The target was a bacterial antitoxin SocA-like Panacea domain-containing protein.

Target sequence: MALSKYEYSMELLAAMACKTIAEQKKIPQIKAFDSFIKSKTANMLFDERTAFWCNGPDYIADEYNREMESRVR

Starting antibody Fv, numbered sequentially along each chain: VH: EVQLVQSGAEVKKPGASVKVSCKASGYTFTDFAIHWVRQAPGQGLEWIGGIYPINSYKFYRRKFQGRVTMTADTSTSTVYMELSSLRSEDTAVYYCARDSDDVYSLLYWGQGTLVTVSS VL: DVQVTQSPSSLSASVGDRVTITCRSSESTSESEGIELFSWYLHKPGKAPQLLIYEASNLESGVPDRFSGSGSGTDFTLTISSLQPEDFATYYCQQFQFLTVTFGQGTKVEIK

All structures and outcomes were computed predictions, and none was confirmed by experiment.

The first mutant added heavy-chain L107G and light-chain L99I to the starting design, the initial reference. Predicted binding was essentially unchanged, and neither substitution was kept. Heavy-chain position 107 made no consistent target contact with either residue. Light-chain I99 covered target I30 and F33 as leucine had, consistent with their similar size and hydrophobicity, although light-chain F96 lost target I30.

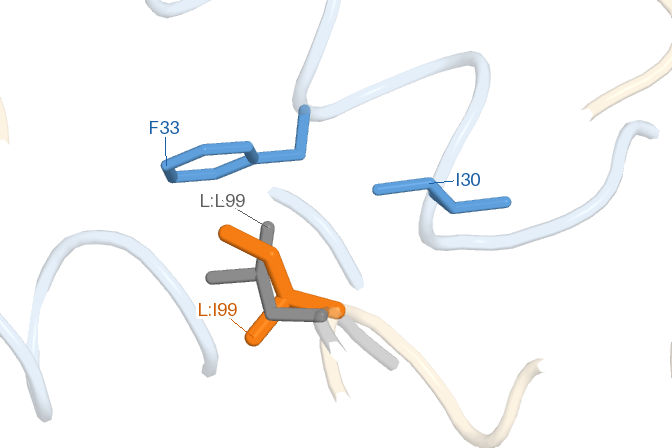
Light-chain L99I beside target I30 and F33, with the old side chain gray, the new one orange and target residues blue. In every panel, a dashed line is a polar contact in that particular model; the discussion ignores those that don't recur across predictions.

Heavy-chain Y52Q with Y57F was predicted to weaken binding. In the reference, these CDR-H2 tyrosines both lay against target F33 and I37, and Y52 hydrogen-bonded to target D34. The mutant could not be placed reliably, so its contacts were unknown. Losing a ring beside hydrophobic helix residues was one possible cause.

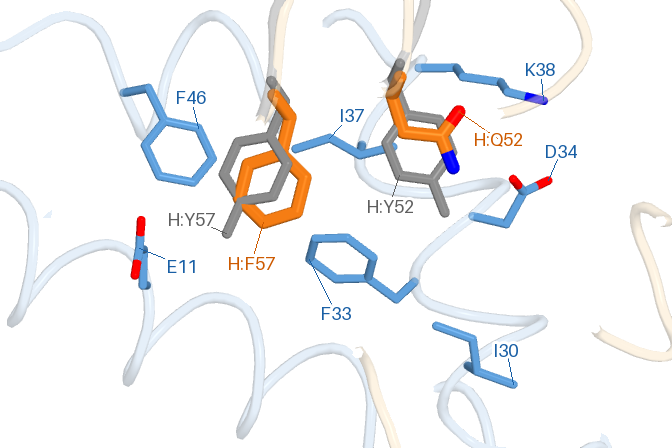
Heavy-chain Y52Q and Y57F, laid onto the reference pose, near target F33, D34 and I37.

Heavy-chain T30V and light-chain I35M were predicted to be tolerated, with no gain to carry forward. Heavy-chain position 30 stayed out of steady contact. The longer light-chain M35 kept target P28 and reached K31, while light-chain S32 also met P28, but these additions brought no evident benefit.

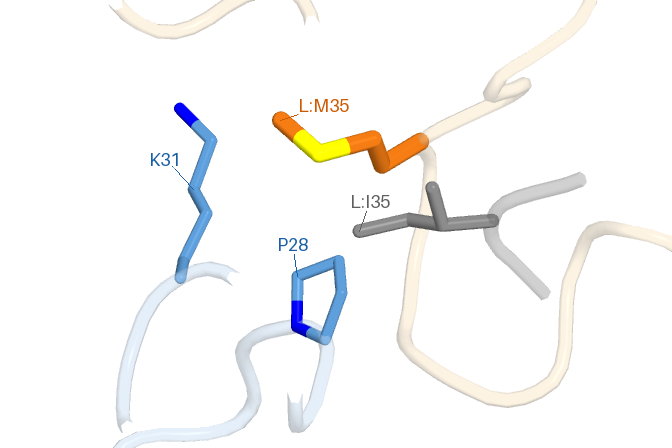
Light-chain I35M with target P28 and K31.

Combining heavy-chain Y52W and V103E left predicted binding about the same, and the reference stood. Tryptophan retained target F33 and I37 but gave up K38 and D34, including the hydrogen bond. Heavy-chain V103 had touched target K31 and D34, whereas glutamate found no stable partner. This suggested that these contacts with charged residues were dispensable here.

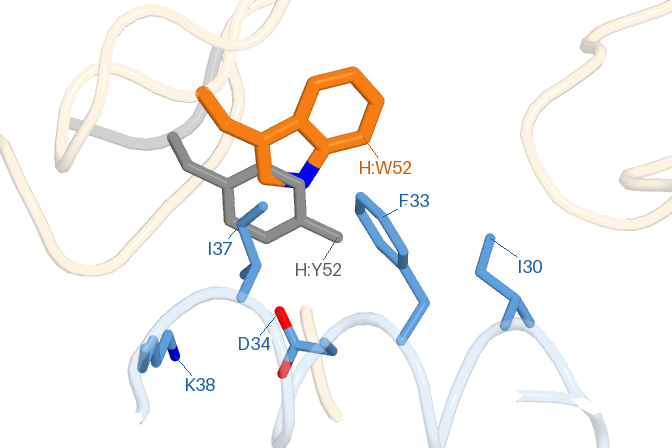
Heavy-chain Y52W among target F33, D34, I37 and K38.

The mutant carrying heavy-chain D99V and light-chain F38L was a far better predicted binder and became the reference. Heavy-chain D99, in CDR-H3, had placed its negative charge near target D34. Valine made no steady target contact, nor did either residue at light-chain position 38. Relief of charge repulsion was the likeliest explanation, although an indirect contribution from F38L could not be excluded.

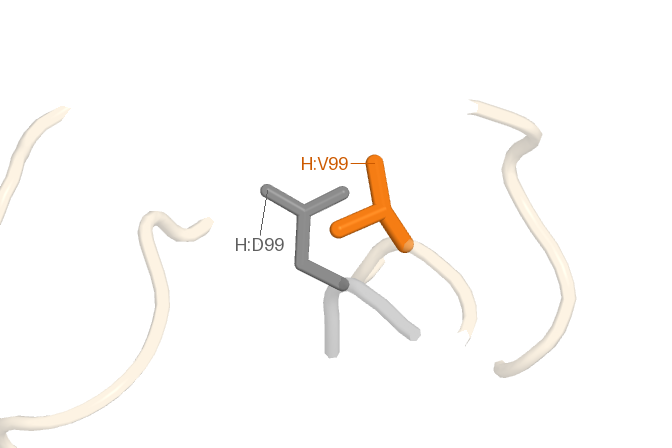
Heavy-chain D99V, with no target residue near enough to be drawn.

Heavy-chain N55R with light-chain I35V was predicted to strengthen binding, and both entered the reference. Heavy-chain N55 had touched target I37 and hydrogen-bonded to its backbone. Arginine still lay against I37, extended to target N43 and F46, and hydrogen-bonded to N43 instead. Its long stem and polar tip plausibly suited this mixed surface. Light-chain V35 simply kept target P28, but the two effects were not separated.

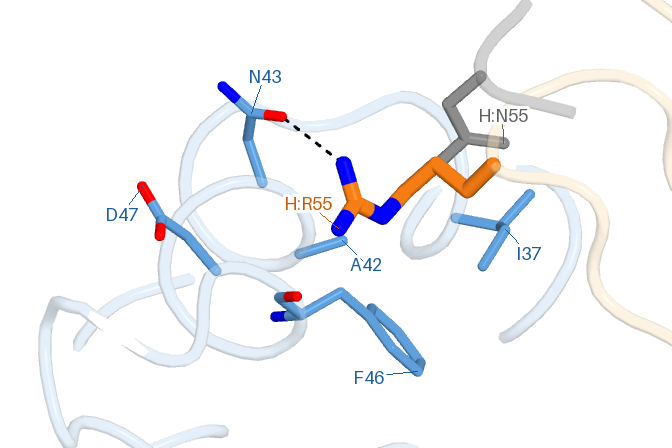
Heavy-chain N55R alongside target I37, N43 and F46.

The heavy-chain reversion R55N, paired with heavy-chain S105I, was predicted to be tolerated and was not retained. Asparagine traded target N43 and F46 for its earlier backbone bond, while position 105 remained without a steady contact. Elsewhere, heavy-chain D102 gained a salt bridge to target K31 and heavy-chain Y104 lost target D34, among other shifts. Either the rearrangement compensated for arginine, or arginine mattered less than its contacts implied.

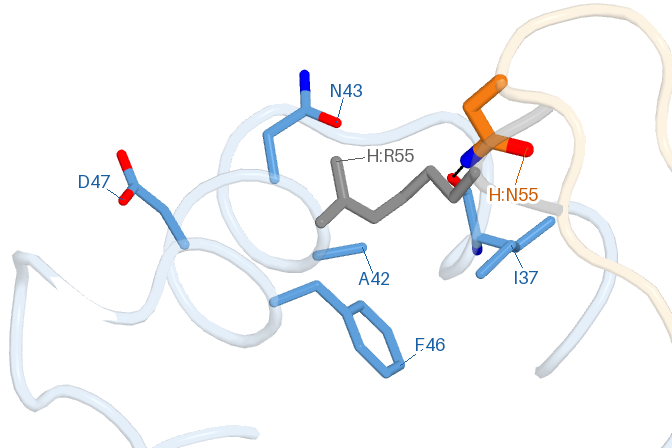
Heavy-chain R55N near target I37, N43 and F46.

Predicted binding was reduced by heavy-chain Y57V with light-chain E31S. Heavy-chain Y57 had spanned target E11, F33, I37 and F46, and the smaller valine missed both phenylalanines. Light-chain S31 touched target P28 but lacked glutamate's hydrogen bond to the target Q29 backbone, and light-chain S32 lost target I27. Either substitution could have been responsible.

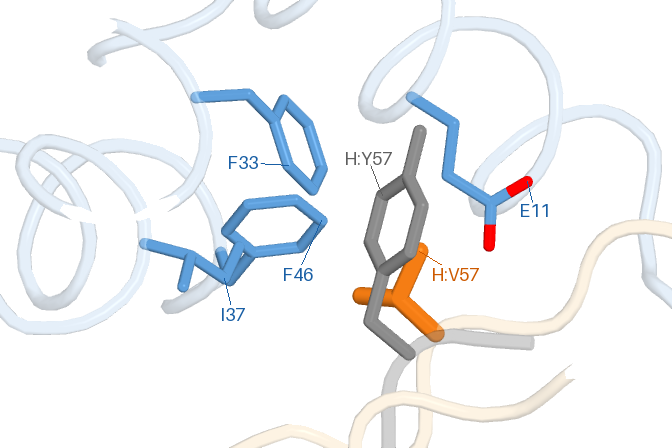
Heavy-chain Y57V with target E11, F33, I37 and F46.

Heavy-chain K58N plus light-chain F98L was predicted to be severely damaging. Light-chain F98, in CDR-L3, had nestled against target A15, Q29, I30 and F33, of which leucine kept only Q29. Heavy-chain position 58 lost just a glancing contact with target E11, and heavy-chain R55 slipped off target F46. Removal of the broad aromatic ring seemed the more probable cause.

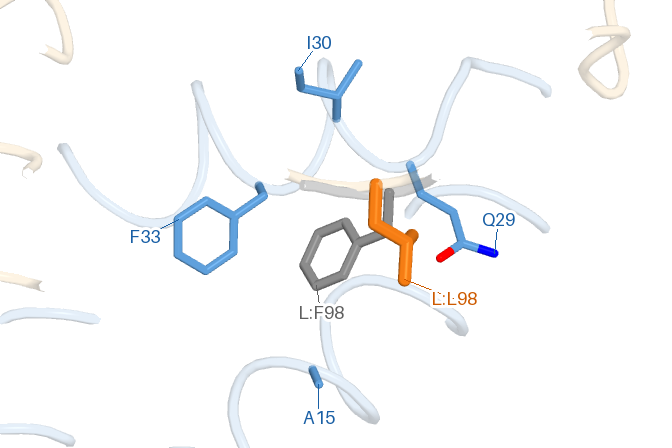
Light-chain F98L among target A15, Q29, I30 and F33.

Heavy-chain Y52W, now with light-chain L37I, gave a poorer predicted binder. Tryptophan preserved contact with target F33 and I37, and isoleucine with target P28, but light-chain F98 lost target I30. Because Y52W had appeared in a tolerated pair, the altered branching at light-chain position 37 was a possible cause. The reference had since changed, however, and the contacts did not settle the matter.

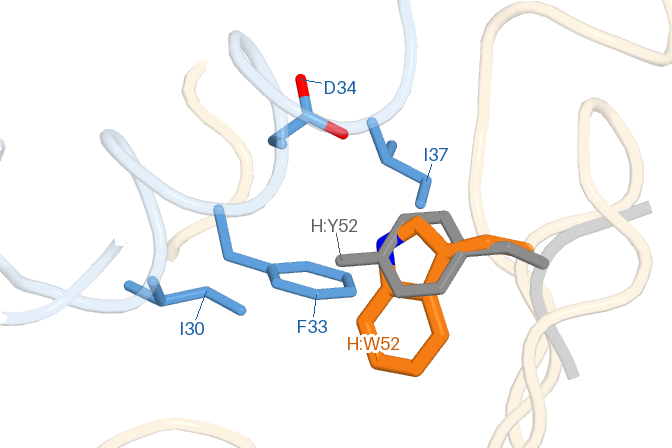
Heavy-chain Y52W beside target I30, F33, D34 and I37.

With light-chain F98Q and L99V, the antibody was predicted to bind far worse. Glutamine hydrogen-bonded to target Q29 but abandoned A15, I30 and F33. The shorter valine held target F33 and lost I30. A new polar bond apparently could not replace the hydrophobic coverage that these neighbors had provided.

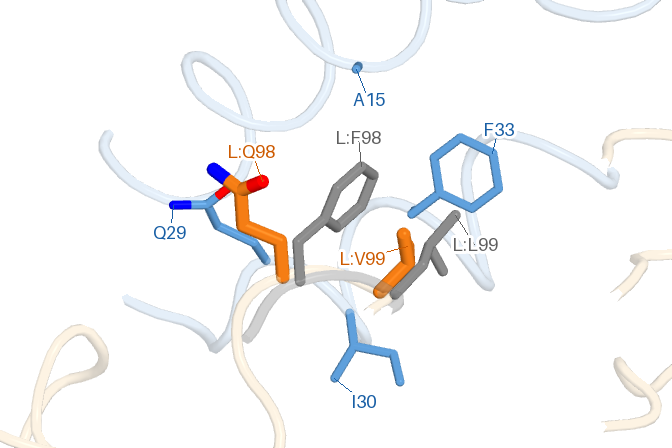
Light-chain F98Q and L99V with target A15, Q29, I30 and F33.

Heavy-chain R55Y together with light-chain F98L greatly reduced predicted binding. This time leucine retained all of phenylalanine's partners. Tyrosine left target I37 and F46 for K38, S39 and K40, still touching N43 but without the hydrogen bond. Heavy-chain I54 lost target I37 and heavy-chain Y57 lost target E11 and F33, although the light chain gained contacts. Disturbed CDR-H2 packing, a looser fit by leucine, or both might have explained the result.

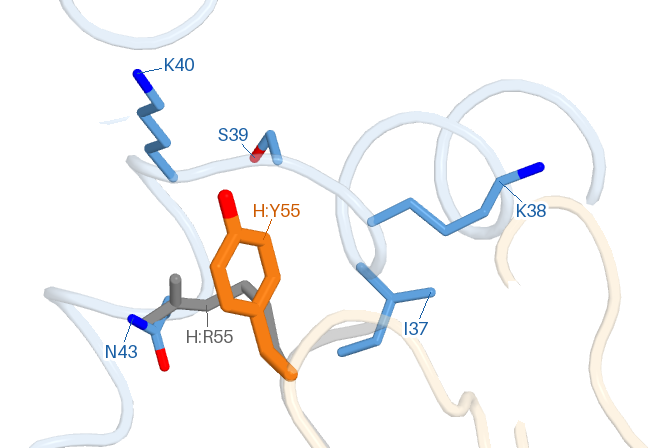
Heavy-chain R55Y, with the reference laid onto the new pose, near target I37, K38, S39, K40 and N43.

The heavy-chain pair D31Q and Y52R was predicted to be damaging. Position 31 hydrogen-bonded to target K38 before and after. Arginine kept target F33 and I37 and formed a salt bridge with D34, while heavy-chain Y104 lost its packing against that aspartate. The salt bridge may have been poor compensation for losing both a ring and that packing.

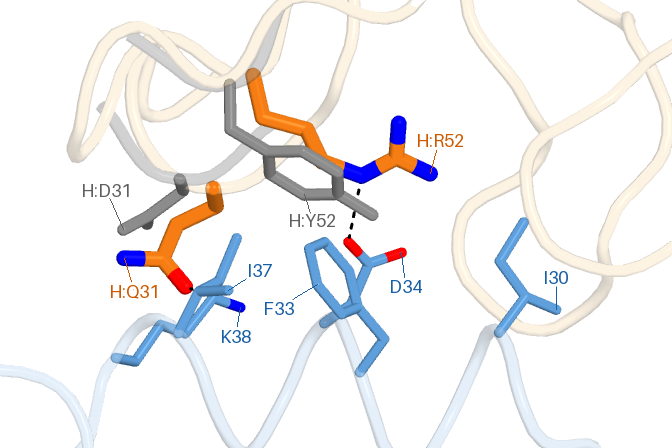
Heavy-chain D31Q and Y52R near target F33, D34, I37 and K38.

Heavy-chain Y57V with light-chain E31L was predicted to weaken binding. Valine kept target F46 this time but again lost F33. Light-chain L31 rested on target P28 without the bond to the Q29 backbone, and light-chain S32 again lost target I27. Both Y57V mutants also replaced light-chain E31, so the cost could not be assigned to either position.

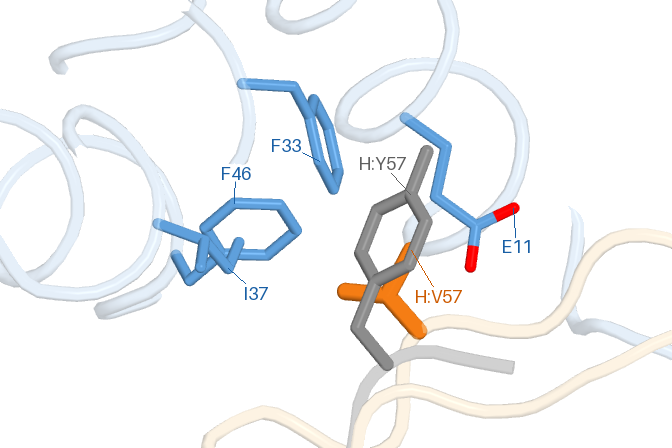
Heavy-chain Y57V beside target E11, F33, I37 and F46.

Light-chain S32R and F96E left predicted binding essentially unchanged and were not adopted. Serine had contacted target K26 and I27, whereas arginine only grazed K19. Glutamate met target I30 as phenylalanine had. Light-chain E31 lost its bond to the target Q29 backbone, and heavy-chain Y104 its packing against target K31 and D34, suggesting that these contacts were not essential.

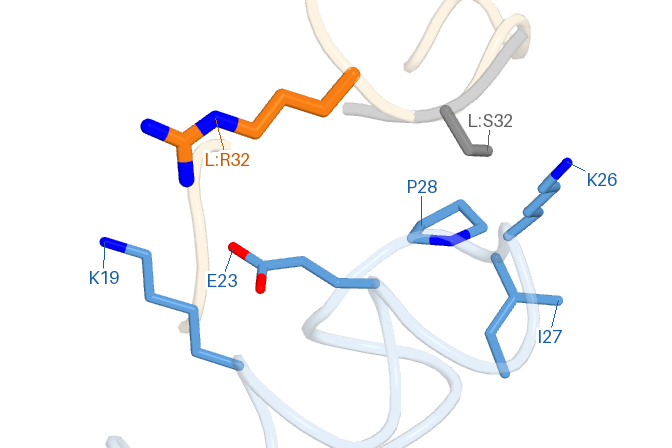
Light-chain S32R with target K19, K26 and I27.

The best design carried heavy-chain N55R and D99V with light-chain I35V and F38L. It was predicted to bind far better than the starting antibody, and its interface was modelled with moderate confidence.

Final sequence: VH: EVQLVQSGAEVKKPGASVKVSCKASGYTFTDFAIHWVRQAPGQGLEWIGGIYPIRSYKFYRRKFQGRVTMTADTSTSTVYMELSSLRSEDTAVYYCARVSDDVYSLLYWGQGTLVTVSS VL: DVQVTQSPSSLSASVGDRVTITCRSSESTSESEGVELLSWYLHKPGKAPQLLIYEASNLESGVPDRFSGSGSGTDFTLTISSLQPEDFATYYCQQFQFLTVTFGQGTKVEIK

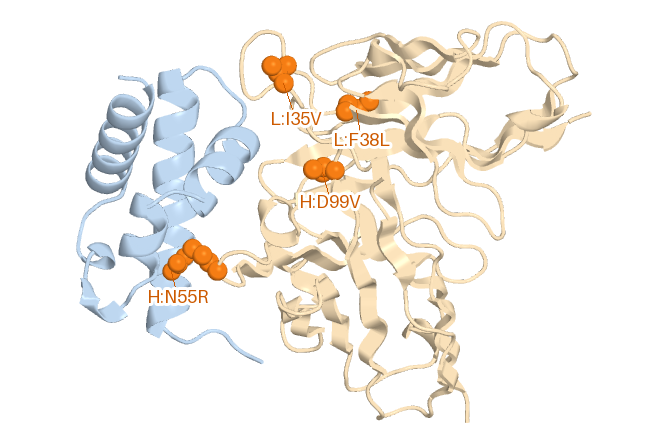
The whole final complex, with the target pale blue, the binder pale orange and side chains that differ from the start as orange spheres.

Overall, the predictions favored broad hydrophobic coverage of target I30, F33 and I37. This came from aromatic rings at light-chain position 98 and heavy-chain positions 52 and 57, supported by leucine or isoleucine at light-chain position 99. Every mutant lacking light-chain F98 was a far poorer predicted binder, though each carried a second substitution. The predictions also favored an uncharged residue at heavy-chain position 99, near target D34. Arginine at heavy-chain position 55 reached target N43 and F46 but appeared replaceable by asparagine in one setting, and aliphatic residues at light-chain positions 35 and 37 covered target P28. They argued against placing an acid beside target D34, shrinking the central rings, or exchanging those rings for polar side chains, even ones that formed a new hydrogen bond or salt bridge.